# Designing a helical minibinder against a DUF1573 domain-containing protein

The surface that the binder covers on this Bacteroidota protein has two parts: a patch of loops rich in proline, asparagine and nonpolar side chains, and a hydrophobic helical stretch near the N-terminus. The binder is a three-helix protein of 92 residues. Every structure and outcome below is a computed prediction, and none is a laboratory measurement.

Target sequence: MKKIFTLLVVFGLAITSATAQETSKKAKKAKTTVAKVNGAGMVFDSETIDYGTIAHNSDGKREFVFTNNGNAPLIITNAQGSCGCTVPSSPKEPIMPGAKGVIGVKYATDRVGAFTKTVTITSNATGQPTKILTIKGNVLPDEVKS

Starting binder sequence: SLIEELKQEIREVMMEMMLQGNEIFQELDEDDEELFEELSDFFEKKFTRLYKKFLKVRDNDDISDEEFERFVREFMKLVEEFQSIVEKFESR

Here is the predicted structure of the unmutated complex.
């Protein structure tokens, strides 16, 4: 069992802390293409999903598909809806370079009317520590007058 | 169980390597091209291969002690390789 503690100690040598403290931003540029020098990437096929006009209590689940277009694993640490009516789900596993992943979203379609809501994704993606995705649509009321 | 606790610890260490690796990528500059390529190869090939094996190990509730120990040895080699890259980064 000491192997596990040794492993954690070796890995956690606070190397990142010292690096972050130095903030050694040599205002310089990468000679390679942007995706190859930037670490983890996250590029969505679409950043907006329009449900269109949908029935009351219809299926509220939709999916945002993305690709890790970087050269390091992508880790999504949080996904948060703008209201309780918008419930996201995100991969618990890292997305390896070149692989695809899915952000699920469920809108509460028991809420009648037009909606525009967002999902905020927190990740290690370079240059976009937060990413905002949008859902919109219009939920019709039930048929009136029977 | 002890094996299930170790699986969780391994997952956390692999997550930390990914986070630290991304931070290192952001600190590298044009004078660091060899290290950039070494770190890229590490994550794109070696880390990715072992992470796929880890997922199979994690999902195998009946894994033998011997098979799990073989995986742990591969994991420790991966950690050592990452630390070598970190040492190069810090000495640049």
């Amino acid at each position: 069992m000491k192997k596990i503690f040794t492993l954690l100690v070796v890995f956690g040598l606070a190397i990142t802390s010292a690096t972050a403290q130095e903030t050694s931003k040599k205002a310089k540029k990468a000679k390679t293409t942007v995706a190859k020098v930037n670490g983890a990437g996250m590029v969505f096929d679409s950043e907006t999903i329009d449900y269109g006009t949908i029935a009351h209590n219809s299926d509220g689940k939709r999916e945002f598909v993305f690709t890790n277009n970087g050269n390091a694993p992508l880790i999504i640490t949080n996904a948060q809806g703008s209201c309780g009516c918008t419930v996201p789900s995100s991969p618990k596993e890292p997305i390896m370079p070149g692989a695809k992943g899915v952000i699920g979203v469920k809108y509460a379609t028991d809420r009648v009317g037009a909606f525009t809501k967002t999902v905020t994704i927190t990740s290690n993606a370079t240059g976009q520590p937060t990413k905002i995705l949008t859902i919109k649509g219009n939920v019709l009321p039930d048929e009136v007058k029977s | 169980s002890l094996i299930e606790e170790l699986k969780q610890e391994i997952r956390e260490v692999m997550m930390e390597m990914m986070l630290q690796g991304n931070e290192i990528f952001q600190e590298l500059d044009e004078d660091d091209e060899e290290l950039f390529e070494e770190l890229s190869d590490f994550f794109e090939k070696k880390f990715t291969r072992l992470y796929k094996k880890f997922l199979k190990v994690r999902d195998n509730d009946d894994i033998s002690d011997e098979e799990f120990e073989r995986f742990v040895r591969e994991f420790m080699k991966l950690v050592e390789e990452f630390q070598s890259i970190v040492e190069k980064f810090e000495s640049r």

At the start, binder helices 1 and 2 lie across the loop patch, which includes target P73, I75, E93, P94 and M96. Helices 1 and 3 also touch the N-terminal stretch. Each candidate is compared with the parent sequence, the best design so far, and replaces it only if predicted to bind better. Mutations always refer to the binder.

## 1. L2R and M17L

Neither L2 nor M17, both in binder helix 1, has a steady target contact. In complex with the target, the double mutant is predicted to be affinity-neutral, and the parent sequence stays. The candidate has no reliably placed pose, so its contacts cannot be interpreted.

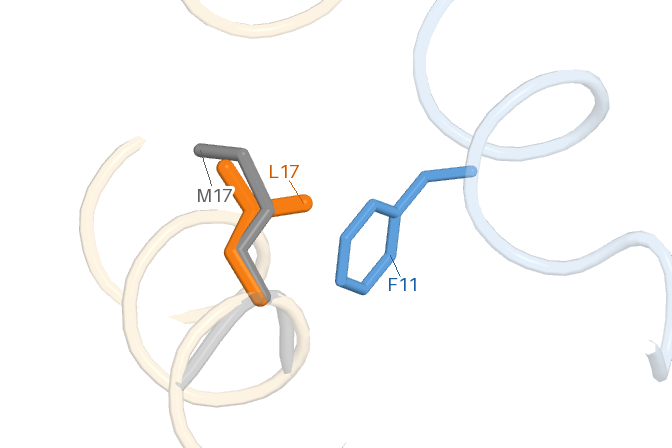
M17L near target F11, overlaid on the parent pose, with the old side chain gray, the new one orange and target residues blue. Only one of the repeated predictions is pictured each time, with dashes for its possible hydrogen bonds; a bond that most other predictions lack is treated as absent in the text.

## 2. L6M

Binder L6, in helix 1, makes no lasting contact with the target. With L6M, predicted affinity stays level, and the mutation is not kept. The pose shifts, but methionine finds no steady partner either, which may explain the indifference.

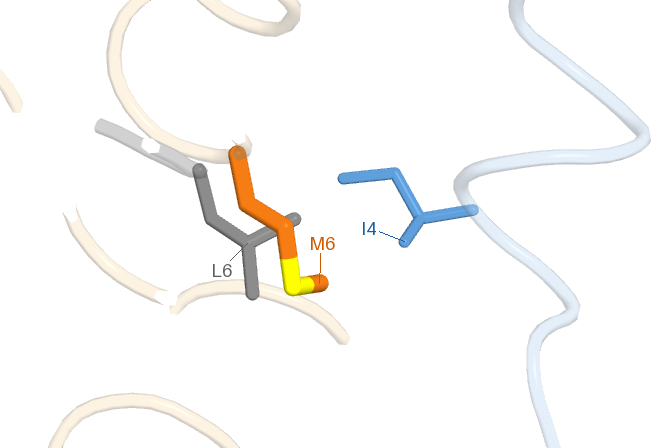
L6M with target I4.

## 3. L19R

L19, in binder helix 1, packs against target I75. The predicted outcome of L19R is a loss of affinity, and it is discarded. No dependable pose emerges. A charged guanidinium group is probably a poor replacement for leucine against the hydrocarbon side chain of isoleucine.

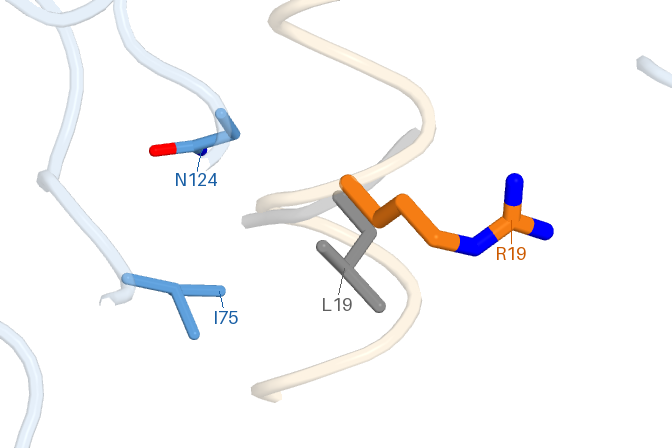
L19R with target I75 and N124.

## 4. R58H

R58, in binder helix 2, forms a salt bridge with target E93. Placed in the parent sequence, R58H appears unfavorable to predicted binding and is dropped. The pose becomes uncertain. Histidine is shorter than arginine and mostly uncharged at neutral pH, so it likely cannot sustain the ion pair.

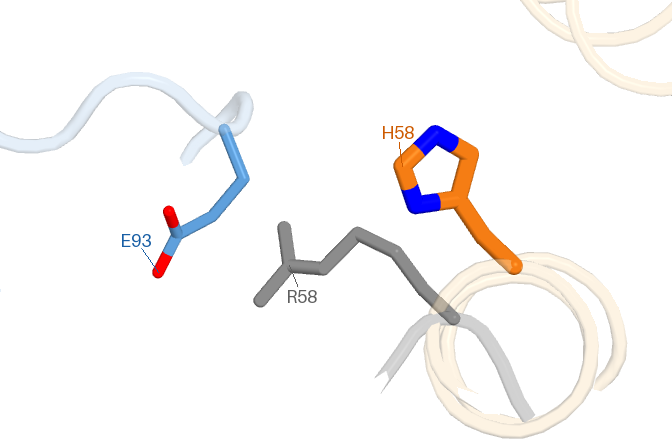
R58H with target E93.

## 5. M18F, F75I and F89Q

Binder M18, in helix 1, nestles against target P73, I75 and P94, while F75 and F89 in helix 3 have no steady target partners. The combination is predicted to reduce affinity and is set aside. The complex is not modelled with confidence. A rigid ring may fit poorly where flexible methionine sat, but replacing two phenylalanines could also disturb the binder's own packing.

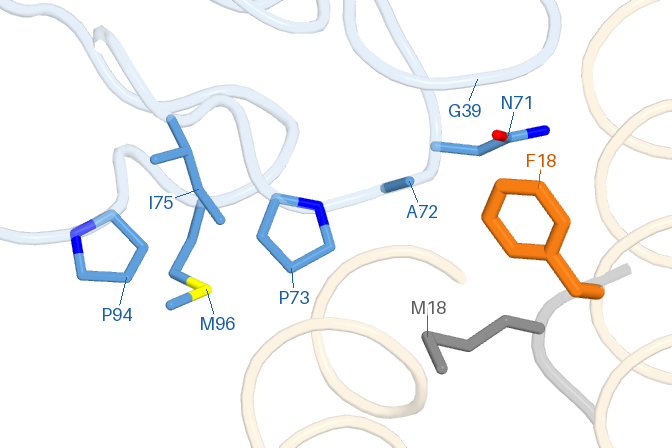
M18F among target residues including P73, I75 and P94.

## 6. E44T, M76Q and V86I

In binder helix 2, E44 rests on target N71 and P97. In helix 3, M76 grazes target L7 and V86 packs on target I15. Predicted affinity holds steady for this candidate, so the parent sequence remains.

In the shifted pose, T44 keeps the same partners, Q76 brushes target F11, and I86 has no steady contact. Position 44 seems not to require a negative charge.

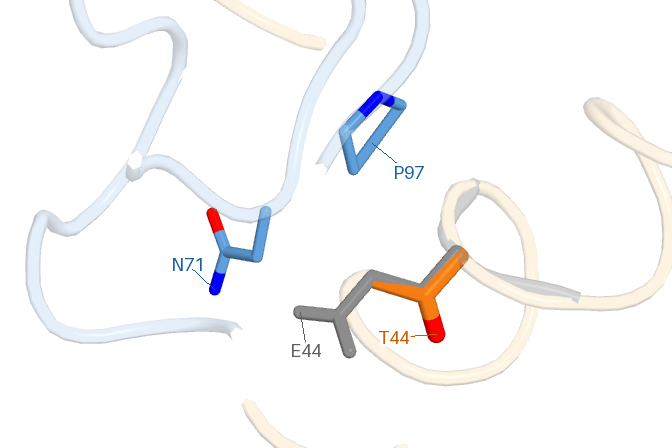
E44T with target N71 and P97, the parent binder overlaid on the new pose.

## 7. E90D

E90, near the end of binder helix 3, lies against target I15. The prediction for E90D is no change in affinity, and it is not adopted. The shorter aspartate only skims target Q21. As the pose moves, binder L6, Q20 and V79 pick up target F5, I15 and F11, respectively. Contacts along this stretch can apparently be exchanged without net benefit.

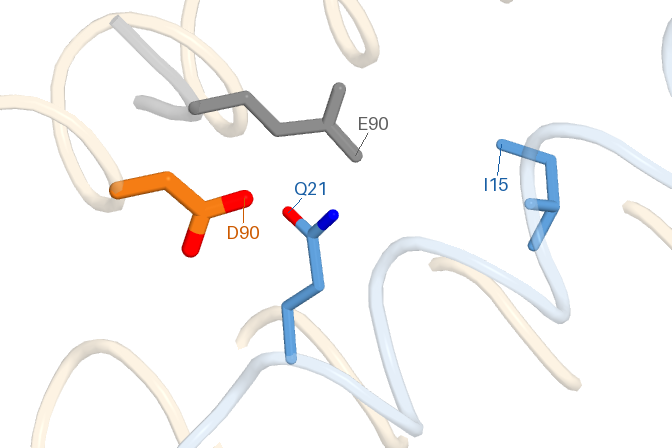
E90D with target I15 and Q21.

## 8. N22V and D29Y

Binder N22, in helix 1, packs on target G39 and hydrogen-bonds to the backbone of target A40 and N124. D29, in the following loop, forms a salt bridge with target K26. Together the mutations appear unfavorable to modelled binding and are rejected.

No reliable pose is found. Valine cannot make side-chain hydrogen bonds and tyrosine lacks aspartate's charge, so either loss could be responsible.

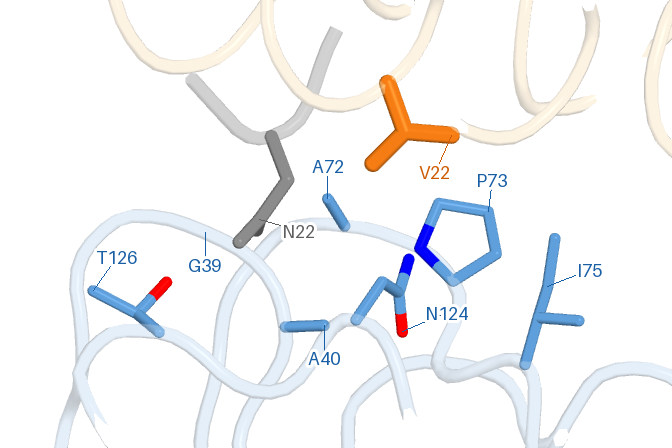
N22V among target residues including G39, A40 and N124.

## 9. V13F, N22L and R58K

Binder V13, in helix 1, packs on target L7 and L8. N22 bonds to the target backbone, and R58 pairs with target E93. This candidate is predicted to be affinity-reducing, and the parent sequence stands.

The pose is again uncertain. Leucine, like valine, lacks the amide of N22, a plausible shared cause. However, phenylalanine adds bulk, and lysine keeps arginine's charge with less reach, so no single mutation can be blamed.

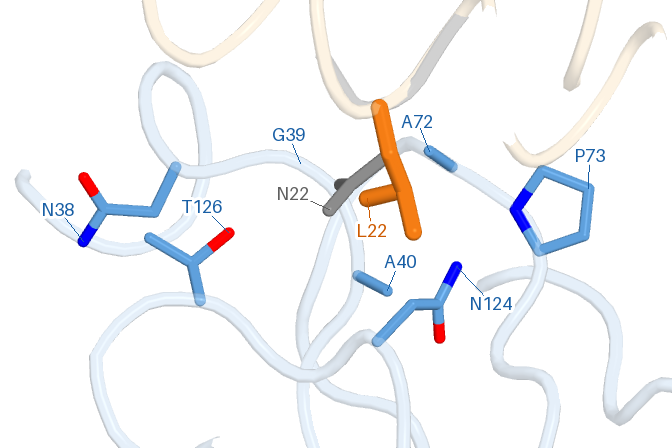
N22L overlaid on the parent pose, among target residues including G39, A40 and N124.

## 10. F25L

F25, in binder helix 1, lies on target G39, N71 and A72. With F25L, predicted affinity rises sharply, and the candidate becomes the parent sequence.

Leucine keeps G39 and N71 but gives up A72, which binder N22 and F43 now reach. Binder M18 loses target I75 in this shifted pose. Glycine and alanine offer little room for a large ring to sink into, so the smaller leucine may let both helices settle more snugly against the loops.

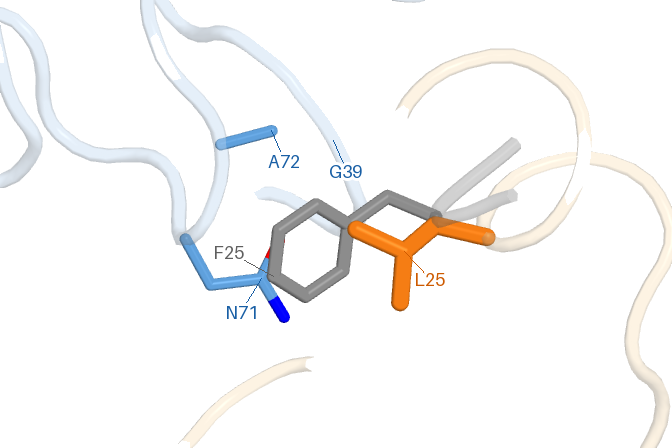
F25L with target G39, N71 and A72.

## 11. L6M, E38K and E44V

In the new parent sequence, binder L6 touches target I4. In helix 2, E38 has no steady contact and E44 packs on target N71 and P97. The predicted result is a gain of affinity, and all three mutations are carried forward.

The pose shifts, with M6 reaching target M1 as well as I4. K38 remains unpartnered, and V44 keeps the contacts of glutamate. Valine may suit the nonpolar proline ring better, although the triple mutant cannot establish which change matters.

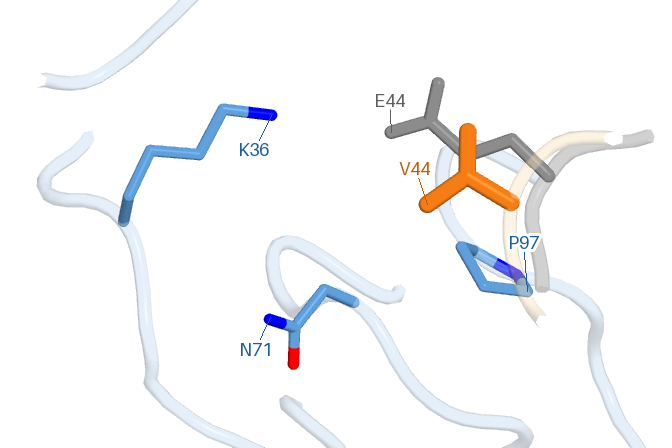
E44V with target K36, N71 and P97.

## 12. M6L and Y51V

Binder M6 packs on target M1 and I4. Y51, in helix 2, hydrogen-bonds to target E93 and lies against P94 and M96. The pair appears strongly unfavorable to predicted binding and is discarded.

The candidate has no trustworthy pose. Y51V is the likelier cause, since valine offers neither the hydroxyl nor the broad ring, and leucine served at position 6 in earlier parents. Y51V is not tested alone, however.

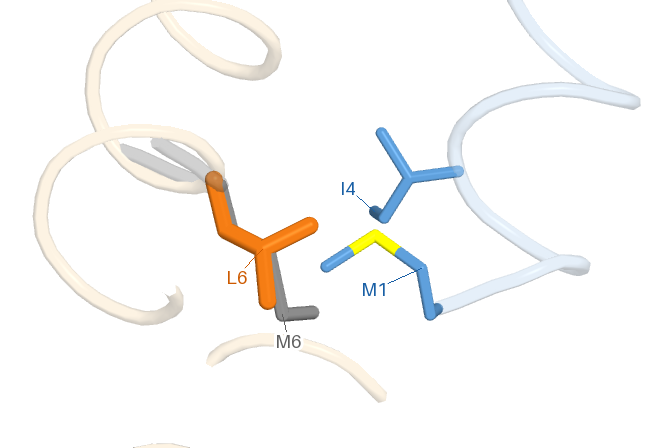
M6L overlaid on the parent pose, with target M1 and I4.

## 13. L55K and V79A

L55, in binder helix 2, lightly touches target E93, and V79, in helix 3, packs on target L7 and F11. The double mutant is predicted to enhance affinity and becomes the parent sequence.

K55 still only grazes E93, and A79 has no steady contact. As the pose shifts, binder M6, V13 and M76 lose target I4, F11 and L7, respectively. These contacts do not explain the gain. A positive charge near E93 might help, but no salt bridge from K55 is seen.

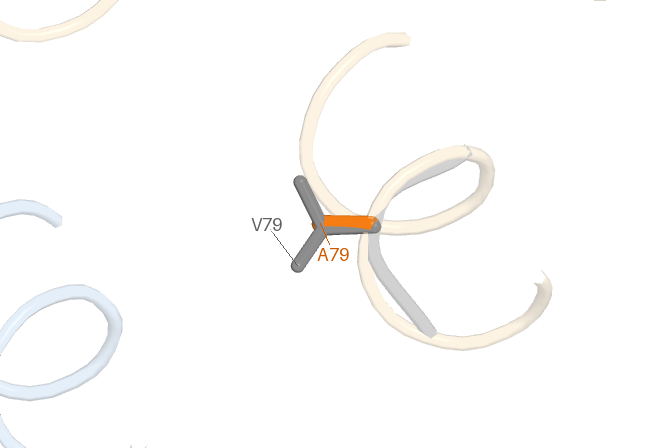
V79A, with the parent binder overlaid on the new pose and no target residue close enough to draw.

## 14. F75Y and F82R

Binder F75 and F82, in helix 3, have no steady target contacts. Predicted affinity falls steeply with these mutations, and neither is kept.

In the altered pose, Y75 gains target F11 while R82 touches nothing steadily, so the contacts do not account for the loss. If these phenylalanines support the binder's core, adding a hydroxyl and a charge could disrupt the helical bundle.

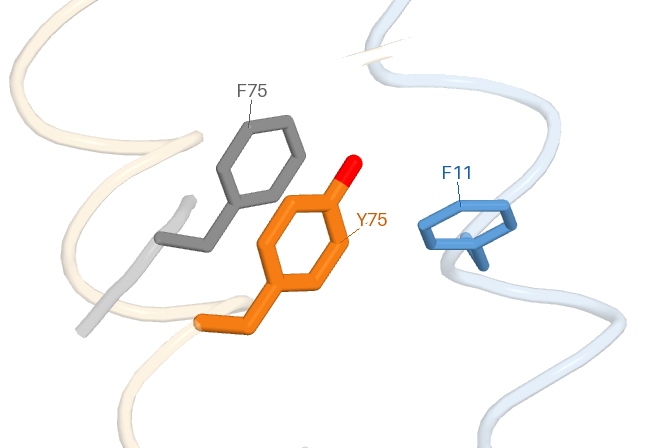
F75Y with target F11.

## 15. V13I, Q20L and E80K

Binder V13 and E80, in helices 1 and 3, lack steady partners in this parent, while Q20 in helix 1 hydrogen-bonds to the backbone of target Q21. The computed outcome is no change in affinity, and the parent sequence is retained.

After a shift in pose, I13 packs on target L8 and G12, L20 meets T19 and E22, and K80 brushes F11. Binder I3 and M6 also gain contacts near the target's N-terminus. The extra packing may merely offset the lost hydrogen bond.

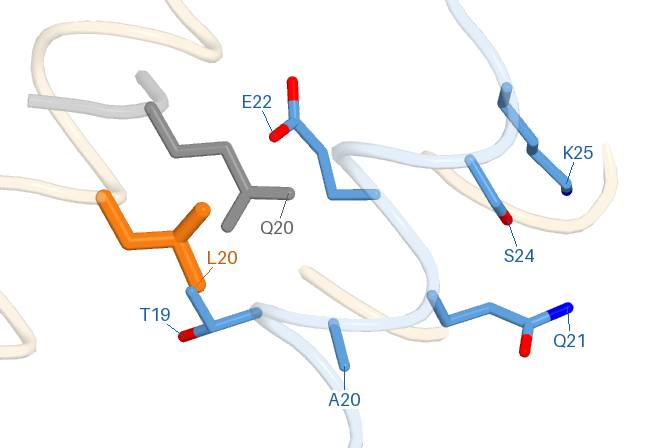
Q20L with target residues including T19, Q21 and E22.

## 16. E80K

Binder E80 has no lasting target contact. On its own, E80K seems inconsequential for predicted binding and is not retained. The pose moves, but lysine also lacks a partner, so the charge reversal probably has little to act on.

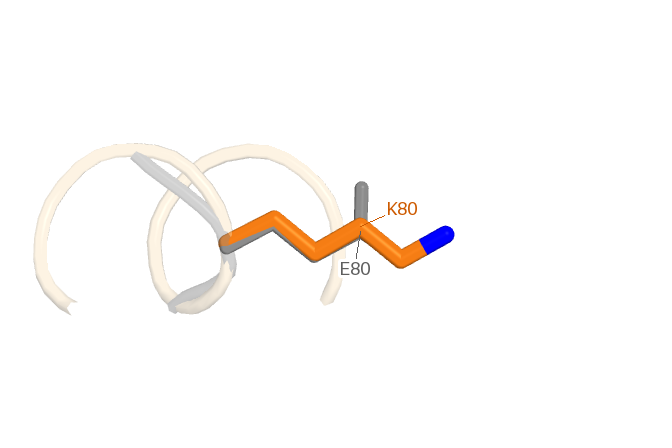
E80K, with the parent binder overlaid on the new pose and no target residue within drawing range.

## 17. V13I, D29N and K46R

Binder V13 in helix 1, D29 in the loop and K46 in helix 2 all lack steady target contacts in this parent. The candidate is predicted to be affinity-neutral, leaving the parent sequence in place.

The pose shifts so that I13 meets target F11 and binder M6 regains target I4, while N29 and R46 stay unpartnered. Again, added packing on the N-terminal stretch brings no evident benefit.

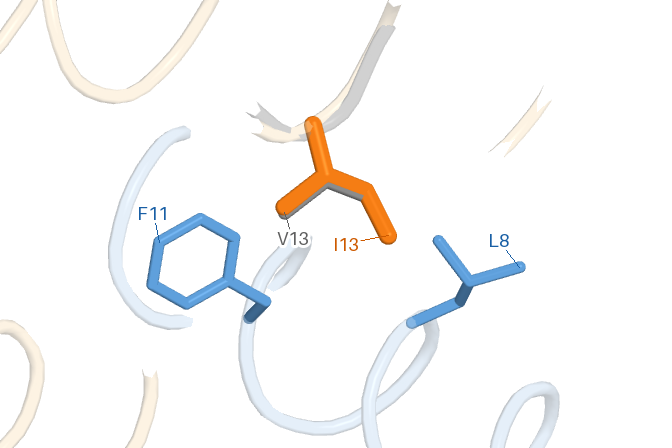
V13I with target L8 and F11, the parent binder overlaid on the new pose.

## The best design

Candidate 13 is the best overall. It carries L6M, F25L, E38K, E44V, L55K and V79A, has a confidently modelled interface, and is predicted to bind far better than the starting design.

Final binder sequence: SLIEEMKQEIREVMMEMMLQGNEILQELDEDDEELFEKLSDFFVKKFTRLYKKFKKVRDNDDISDEEFERFVREFMKLAEEFQSIVEKFESR

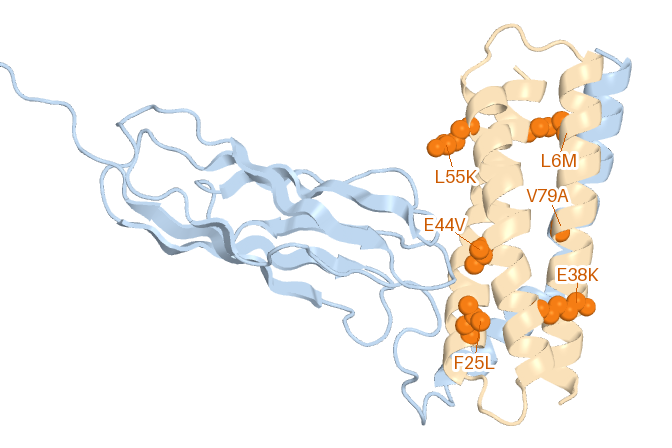
The final complex, with the target pale blue, the binder pale orange and side chains that differ from the start shown as orange spheres.

## What the target wants from a binder

The predictions favor nonpolar coverage of the target's loop patch. In the final model, binder M15, M18 and L19 cover target I75, with M18 also reaching P73 and P94. Binder F43, V44, F47 and T48 span target A72, P73, M96 and P97. Beside target G39 and N71, leucine at binder position 25 is preferred to phenylalanine, the only gain traced to a single mutation.

The models also favor keeping well-placed polar groups: the binder N22 amide for the backbone of target A40 and N124, S40 for target N71, and the Y51 hydroxyl and R58 charge for target E93. The case for R58 rests on a single mutation, whereas N22 and Y51 are changed only in combinations and S40 is untested.

The predictions argue against arginine at binder position 19 and histidine at 58. Less directly, they discourage aliphatic replacements for N22 or Y51, a ring at 18, and polar changes to the helix 3 phenylalanines. Extra packing on the target's N-terminal stretch is not reliably rewarded, so the loop patch is the surface to fit first.